# Designing a nanobody against a Chloroflexota thioredoxin-like protein

The target is a thioredoxin-like fold domain-containing protein from a Chloroflexota bacterium.

Target sequence: MDMFGDFQCPACGEFARTIEPMFMQRYVDTGKVAFVWHDYTWIGDESVTAAQAARCAGRQGQFWAYHDYLYGHQRGENAGQFSRANLEAFAGVLGLDTTAFNLCMELEPDVSAIRESLNRGLARGVEVTPSFLINGDLKIGAPPINRLAALVDAYLARSPAP

Starting nanobody, numbered sequentially along the chain: DVQLVESGGGLVQPGGSLRLSCAASGRTFSRSLMGWFRQAPGKEREFVVAINRYGMTIDAVSLEGRFTISRDNAKNTVYLQINSLRPEDTAVYYCASDPRGSLRRARREDGYDYWGQGTLVTVSS

Modelled complex:
């Protein structure tokens, strides 16, 4: 399952806190489904800065820990919560190598990849966050877990075990 | 404050190409979302394309990719390249600027704080 999200999006944060843990336990941790994050940095400049920060954490093997931390610490949109200073402080709280993290944040090495990720979402018809690709089918918004599970189970039943 | 001045409008033949320019003044050009809108006679102003400080772009789906935005921060200028011009592209083209950089708001007029006076593009029929 592919998710297009913005770290400033409140609905993405609700999905990450309330639905994603159950989805991970049922489908991803069991090896049934791959879950793939795609940046869709459309809310503002802090969306791009936050996306870069998560990728800087990813360079230290901590992408998902940082991803979850951002969604646990959302505070408005474009209001300074995901300033570079705060994002660097978050890396410190998570026990990352802050010298390497802060250099990564200064260099911003992933802006082209973040831009390409937005372009892929636009080309797939993504118009809001969160949006999902489930077996190539675009779903807008976060479905309730029961509907998400039913949809995923239907696709798994069509795919014979290797 | 930001001042925006469009130029490069004129009379063109169908199938032709045109490049519009928008010269910006003020300290925030390099950080601002820059957008192009147009208003045909008797119609409401409509979104064309926008670009943020990171080079990320969003366009109006109905325009089929014929409109390309670019920016030159050294010259404080944003450009609109219009290809395969059609008579329905006849409009006054407006440059707009928003210091908040939101692509989510880029398609709406209220997403922009600053506006130019416009430049007329006429495509002969």
């Amino acid at each position: 399952m592919d998710m297009f999200g913005d770290f400033q999006c409140p609905a993405c944060g609700e999905f990450a806190r309330t639905i994603e843990p159950m989805f991970m336990q049922r489908y991803v941790d069991t090896g049934k489904v791959a879950f793939v994050w795609h940046d869709y940095t459309w809310i503002g400049d802090e969306s791009v800065t936050a996306a870069q920060a998560a990728r800087c954490a990813g360079r230290q093997g901590q992408f998902w820990a940082y991803h979850d931390y951002l969604y646990g610490h959302q505070r408005g949109e474009n209001a300074g919560q995901f300033s570079r200073a705060n994002l660097e402080a978050f890396a410190g709280v998570l026990g990352l190598d802050t010298t390497a993290f802060n250099l990564c944040m200064e260099l911003e090495p992933d802006v082209s990849a973040i831009r390409e990720s937005l372009n892929r979402g636009l080309a797939r018809g993504v118009e809001v966050t969160p949006s999902f690709l489930i077996n190539g089918d675009l779903k807008i918004g976060a479905p309730p877990i029961n509907r998400l599970a039913a949809l995923v189970d239907a696709y798994l039943a069509r795919s014979p075990a290797p | 404050d930001v001042q925006l001045v469009e130029s490069g409008g004129g009379l063109v033949q169908p199938g032709g190409s045109l490049r519009l320019s928008c010269a910006a003044s003020g300290r925030t050009f390099s950080r601002s979302l820059m957008g192009w809108f147009r208003q045909a006679p008797g119609k409401e102003r409509e979104f064309v394309v926008a670009i943020n400080r990171y080079g990320m772009t969003i366009d109006a789906v109905s325009l089929e990719g014929r409109f390309t935005i670019s920016r030159d921060n050294a010259k404080n200028t944003v450009y609109l390249q219009i290809n395969s011009l059609r008579p329905e592209d006849t409009a006054v083209y407006y440059c707009a600027s928003d210091p908040r950089g939101s692509l989510r708001r880029a398609r709406r007029e209220d997403g922009y704080d600053y506006w130019g006076q416009g430049t007329l593009v006429t495509v002969s029929s």

All structures and effects on binding described here are computed predictions, and none has been measured.

## Trial 1: Tyr54Trp, Gly55Asn and Leu103Val

In the nanobody's CDR2, Tyr54Trp enlarges a ring that lies against target Asp45, Val48 and Val111, at a position with a backbone hydrogen bond to target Arg115. Gly55Asn replaces a glycine that grazes that arginine. In CDR3, Leu103Val shortens a leucine that contacts target Trp42 and pairs with its backbone.

Together they are predicted to impair binding severely, and the starting design is kept. The variant cannot be placed reliably on the target. Tryptophan may be too bulky for this helical surface, but any of the three substitutions could be responsible.

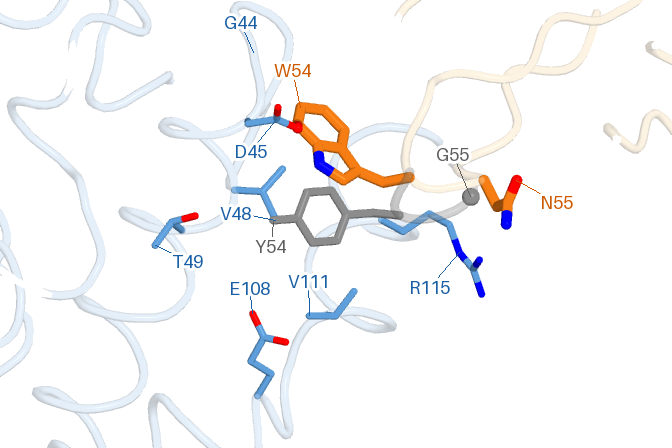
Tyr54Trp and Gly55Asn near target Asp45, Val48, Val111 and Arg115, with old side chains in gray, new ones in orange and target residues in blue. The close-ups each come from a single predicted structure, whose polar contacts are dashed; some don't hold up in repeat predictions, and the text doesn't count them.

## Trial 2: Gly55Glu and Pro99Leu

Gly55Glu puts an acid at the CDR2 position that brushes target Arg115. Pro99Leu replaces a CDR3 proline that has no persistent contact with the target.

The pair is expected to enhance affinity, and both substitutions are carried forward. The contacts do not explain why: Glu55 still only skims target Arg115, and Leu99 finds no steady partner. A negative charge near the arginine could help, as could freeing CDR3 from the proline's backbone constraint.

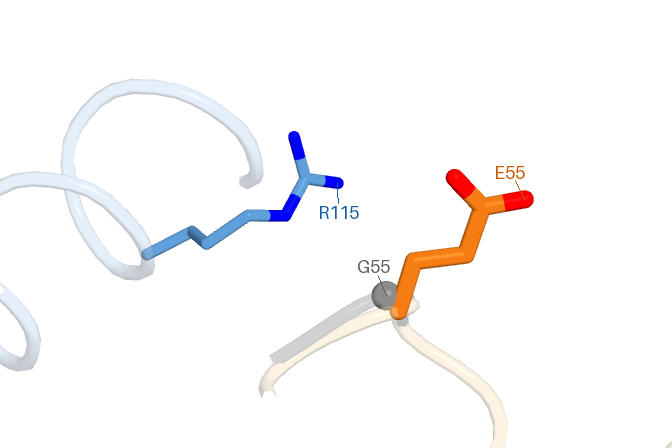
Gly55Glu beside target Arg115.

## Trial 3: Tyr54Ile and Met56Thr

Tyr54Ile exchanges the ring resting on target Asp45, Val48 and Val111 for a branched aliphatic group. Met56Thr shortens a nearby CDR2 side chain that reaches target Val48, Ile114, Arg115 and Leu118.

This combination is predicted to improve binding and becomes the best design so far. Ile54 sits against target Val48, Val111, Ile114 and Arg115 and keeps the backbone hydrogen bond, while Thr56 touches only target Leu118. Elsewhere, binder Arg31 gains a salt bridge to target Asp45, binder Arg53 gains one to target Glu108, and binder Arg100 pairs its backbone with that of target Asp45. The smaller side chains plausibly let the loops settle more closely, though neither can be credited alone.

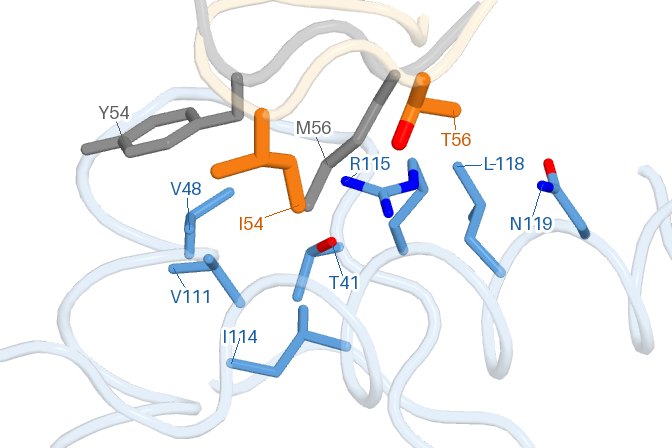
Tyr54Ile and Met56Thr with target Val48, Val111, Ile114, Arg115 and Leu118.

## Trial 4: Arg53Leu and Arg100Gln

Arg53Leu removes the CDR2 arginine that leans on target Asp45 and forms salt bridges with it and Glu108. Arg100Gln changes the CDR3 residue that contacts target Asn78 and bonds to the backbone of target Asp45.

These substitutions are expected to reduce affinity sharply and are dropped. Gln100 preserves the contacts at its position. Leu53 lies against target Asp45 and Val48 but cannot form salt bridges, which suggests that hydrophobic contact is a poor replacement for positive charge beside these acids.

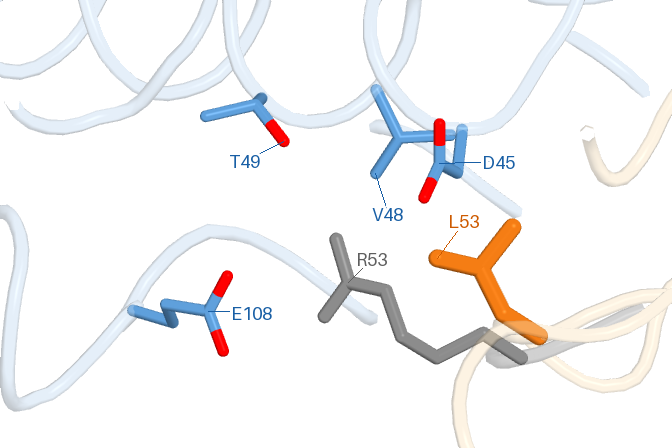
Arg53Leu near target Asp45, Val48 and Glu108.

## Trial 5: Arg100Lys and Ser102Ile

Arg100Lys keeps the charge at the position touching target Asp45 and Asn78. Ser102Ile replaces a small CDR3 residue that hydrogen bonds to the backbone of target Ile43.

The pair is predicted to impair binding greatly, so the best design so far stands. Lys100 makes the same contacts as the arginine, and binder Arg53 now also touches target Val48. Ile102 rests on target Ile43 without the hydrogen bond. The likelier cost is covering a polar backbone group while removing its partner, although the lysine may contribute.

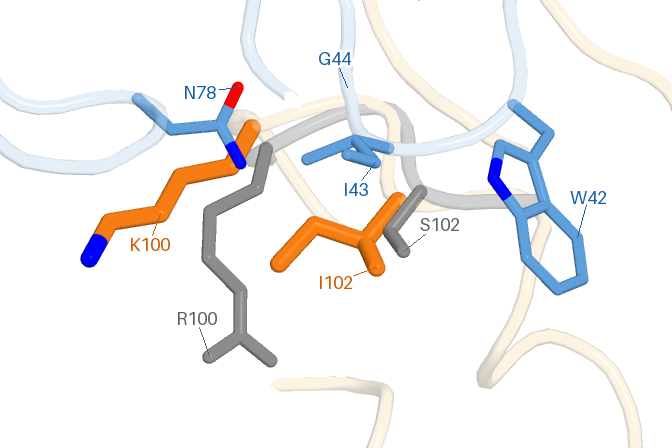
Arg100Lys and Ser102Ile with target Trp42, Ile43, Gly44 and Asn78.

## Trial 6: Arg100Lys and Arg104Gly

Arg100Lys, beside target Asp45 and Asn78, now comes with Arg104Gly. Arg104 in CDR3 lies along target Trp42 and Ile43, pairs with the tryptophan's backbone and forms a salt bridge with target Glu77.

A large reduction in affinity is expected, and neither substitution is kept. Lys100 again retains its contacts, whereas Gly104 has only the backbone hydrogen bond. Losing that side chain probably leaves the target's hydrophobic loop residues less covered, and glycine may also loosen CDR3.

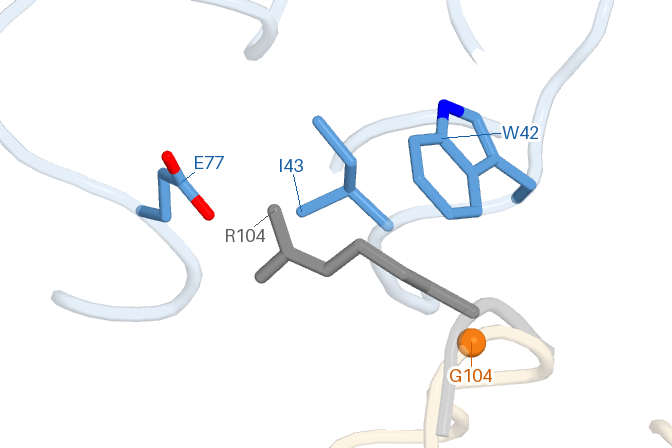
Arg104Gly beside target Trp42, Ile43 and Glu77.

## Trial 7: Arg31Ser and Arg53Ser

Arg31Ser in CDR1 and Arg53Ser in CDR2 replace the arginines that form salt bridges with target Asp45. The latter also reaches target Glu108.

The serines are predicted to impair binding heavily and are set aside. No dependable model of the complex emerges. Serine is short and neutral, so a reasonable inference is that the target's acidic patch loses its complementary charge.

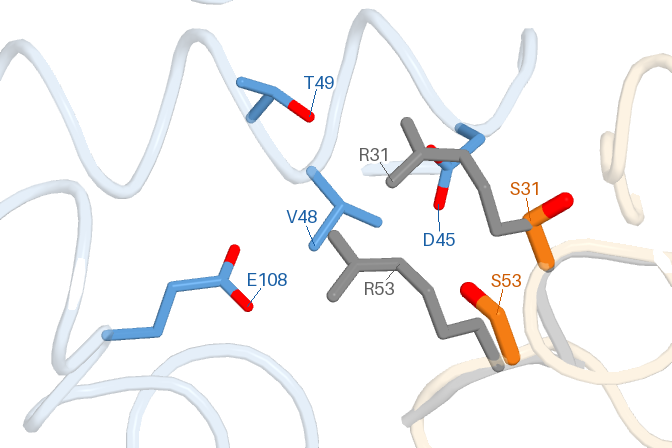
Arg31Ser and Arg53Ser near target Asp45 and Glu108, with the variant laid onto the earlier design's pose.

## Trial 8: Arg53Asn and Arg104Glu

Arg53Asn neutralizes the partner of target Asp45 and Glu108. Arg104Glu reverses the charge of the residue that covers target Trp42 and Ile43 and pairs with target Glu77.

Expected affinity falls steeply, leaving the best design so far unchanged. With the variant's position uncertain, there are no new contacts to read. Asparagine cannot supply the salt bridges, and a glutamate could be repelled by target Glu77, so both substitutions may hurt.

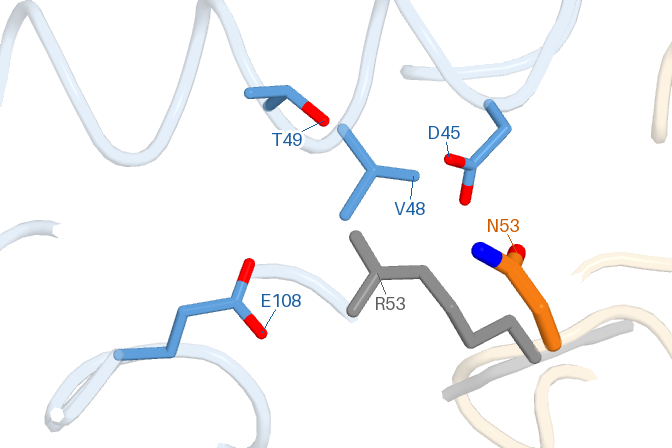
Arg53Asn near target Asp45 and Glu108, superimposed on the earlier design's pose.

## Trial 9: Thr56Arg and Arg100Tyr

Thr56Arg puts a long, charged side chain where threonine touches target Leu118. Arg100Tyr introduces a ring at the position that contacts target Asn78 and the backbone of target Asp45.

This pair is predicted to impair binding severely and is not retained. The modelling yields no convincing arrangement of the two proteins. Binder Arg56 might be crowded or repelled near target Arg115, or the rigid tyrosine might fit poorly, but the cause is unresolved.

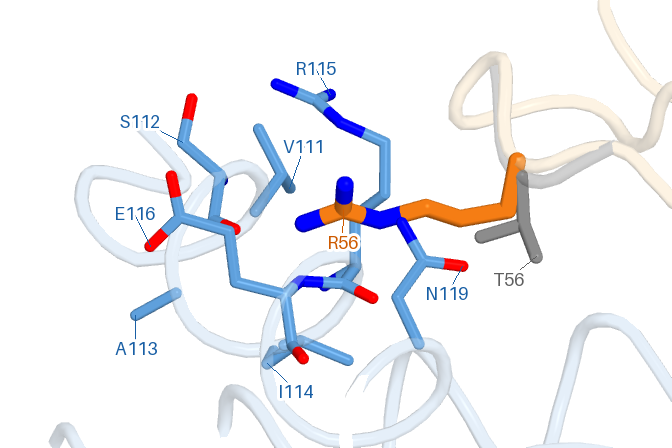
Thr56Arg near target Ile114, Arg115 and Asn119, placed on the earlier design's pose.

## Trial 10: Arg31Lys, Arg53Leu and Leu103Met

Arg31Lys conserves the charge facing target Asp45, while Arg53Leu removes the one bridging target Asp45 and Glu108. Leu103Met makes the side chain lying on target Trp42 more flexible.

The three are expected to reduce affinity greatly, and all are discarded. The variant has no well-defined binding mode. Loss of binder Arg53 is the natural suspect given the earlier trials, and a lysine at position 31 does not rescue this combination.

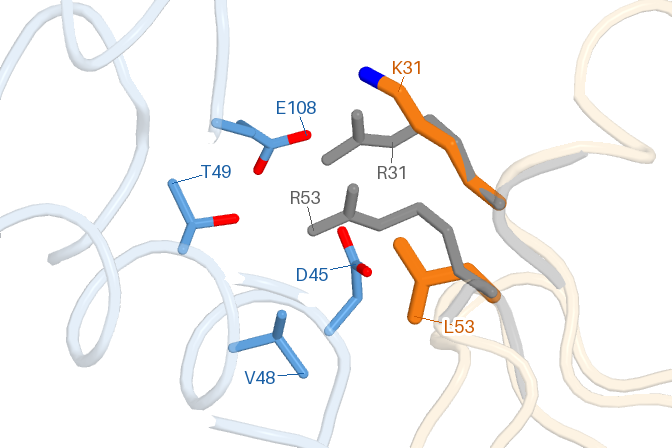
Arg31Lys and Arg53Leu near target Asp45, Val48 and Glu108, overlaid on the earlier design's pose.

## Trial 11: Ser102Thr and Arg104Thr

Ser102Thr adds a methyl group to the residue that bonds to the backbone of target Ile43. Arg104Thr shortens the side chain spanning target Trp42, Ile43 and Glu77.

The prediction is a major impairment of binding, so neither goes forward. No trustworthy placement is found. Threonine keeps a hydroxyl at position 102, but branching next to the backbone at either site may disturb the close fit of CDR3 against the target loop.

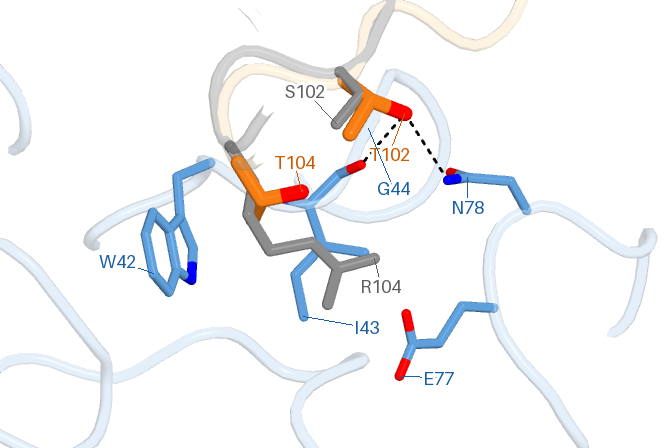
Ser102Thr and Arg104Thr with target Trp42, Ile43, Gly44 and Glu77.

## Trial 12: Arg53Asn and Leu103Tyr

Arg53Asn again replaces the partner of target Asp45 and Glu108. Leu103Tyr puts a larger, aromatic residue where leucine meets target Trp42.

These changes are expected to reduce affinity markedly, and the best design so far is retained. The complex is too uncertain to assign contacts. The missing positive charge could account for the result, so it says little about whether tyrosine alone would fit.

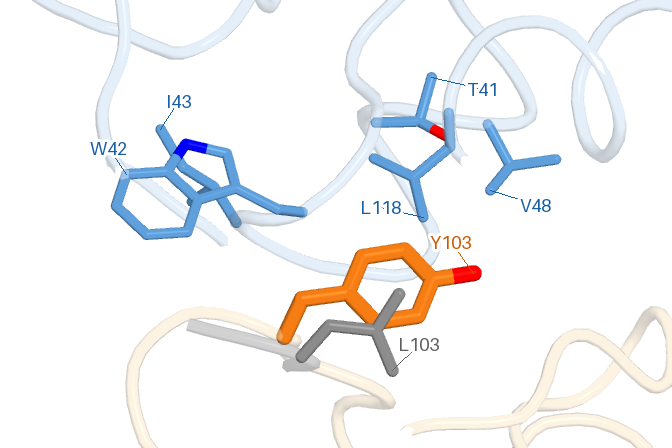
Leu103Tyr near target Trp42, Ile43, Val48 and Leu118, laid onto the earlier design's pose.

## Trial 13: Ile58Leu, Arg104Gln and Arg107Lys

Ile58Leu alters a CDR2 residue that touched target Leu122 at the start but no longer does so consistently. Arg104Gln neutralizes the residue contacting target Trp42, Ile43 and Glu77. Arg107Lys changes a CDR3 position with no stable target contact.

The set is predicted to improve binding, and all three substitutions enter the best design so far. Leu58 just grazes target Leu122, and Lys107 has no steady partner. Gln104 loses the salt bridge but still lies on target Trp42 and Ile43 and keeps the backbone hydrogen bond. The salt bridge thus appears dispensable here, perhaps because glutamine is long enough to cover the loop without bringing a negative charge. The contacts do not reveal where the gain comes from.

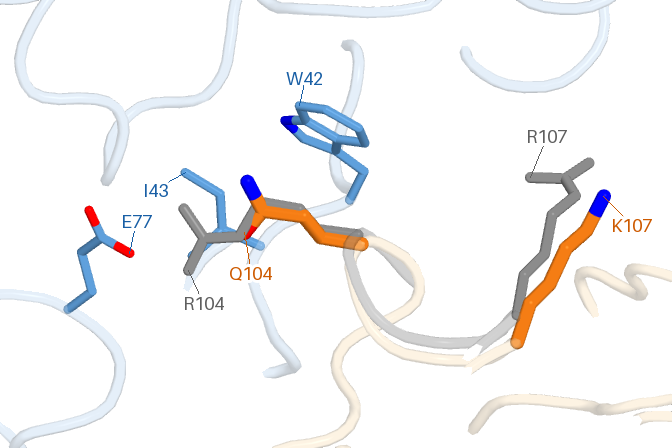
Arg104Gln and Arg107Lys with target Trp42, Ile43 and Glu77.

## Trial 14: Leu58Pro and Ser102Ala

Leu58Pro replaces the residue in light contact with target Leu122. Ser102Ala removes the hydroxyl that bonds to the backbone of target Ile43.

Together they are expected to reduce affinity drastically, and both are dropped. The nanobody cannot be positioned with confidence. Loss of the hydrogen bond would fit the other results at position 102, but proline could equally distort the backbone at the end of CDR2.

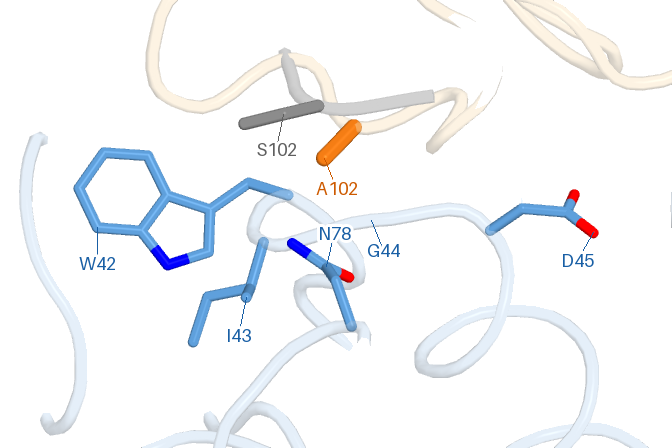
Ser102Ala near target Trp42, Ile43 and Gly44, superimposed on the earlier design's pose.

## Trial 15: Thr56Met and Gln104Arg

Thr56Met and Gln104Arg restore two starting residues. The threonine touches target Leu118, while the glutamine covers target Trp42 and Ile43 and pairs with the tryptophan's backbone.

The double reversion is predicted to impair binding strongly and is not adopted. Met56 reaches target Leu118 and Leu122, and binder Arg104 regains the salt bridge to target Glu77. However, the backbone hydrogen bonds from binder position 104 to target Trp42 and from binder Ile54 to target Arg115 disappear. The longer side chains may gain their contacts at the expense of close seating of the loops.

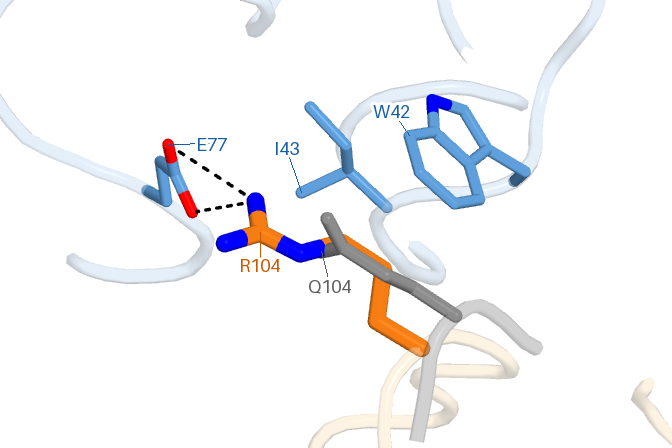
Gln104Arg beside target Trp42, Ile43 and Glu77.

## The final design

The best design overall comes from trial 13. It carries Tyr54Ile, Gly55Glu, Met56Thr, Ile58Leu, Pro99Leu, Arg104Gln and Arg107Lys, which together are expected to enhance affinity greatly over the start.

Final sequence: DVQLVESGGGLVQPGGSLRLSCAASGRTFSRSLMGWFRQAPGKEREFVVAINRIETTLDAVSLEGRFTISRDNAKNTVYLQINSLRPEDTAVYYCASDLRGSLQRAKREDGYDYWGQGTLVTVSS

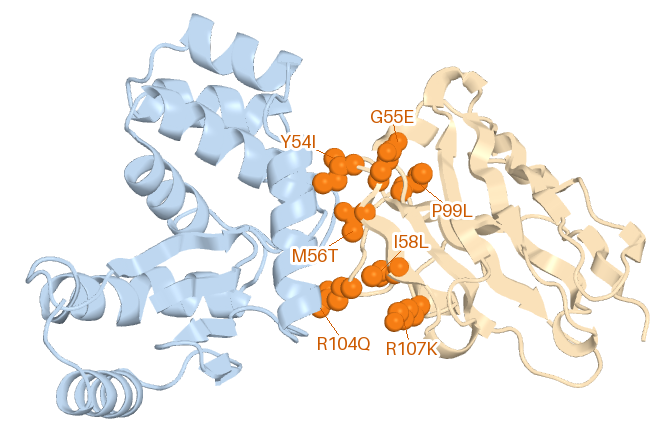
The final complex, with the target in pale blue, the binder in pale orange and side chains that differ from the start as orange spheres.

## What this target wants from a binder

The predictions favor a CDR3 that follows the target backbone from Trp42 to Asp45, held by main-chain hydrogen bonds from binder positions 100, 103 and 104. The preferred binder side chains are arginine at 100 against target Asn78, a small serine at 102 bonding to target Ile43, leucine at 103 on target Trp42, and a fairly long, neutral glutamine at 104 over target Trp42 and Ile43.

In CDR2, they favor arginine at 53 between target Asp45 and Glu108, since every variant lacking it fares far worse. A compact hydrophobic residue at binder position 54 suits the helical patch of target Val48, Val111 and Ile114, alongside a short threonine at 56 on target Leu118.

Because substitutions always come in groups, these preferences remain inferences. Within that limit, the predictions argue against neutralizing binder position 53, replacing the serine at 102, adding bulk at 54 or 56, and putting a very short or acidic residue at 104. They also disfavor extra side-chain contacts that come at the cost of backbone hydrogen bonds.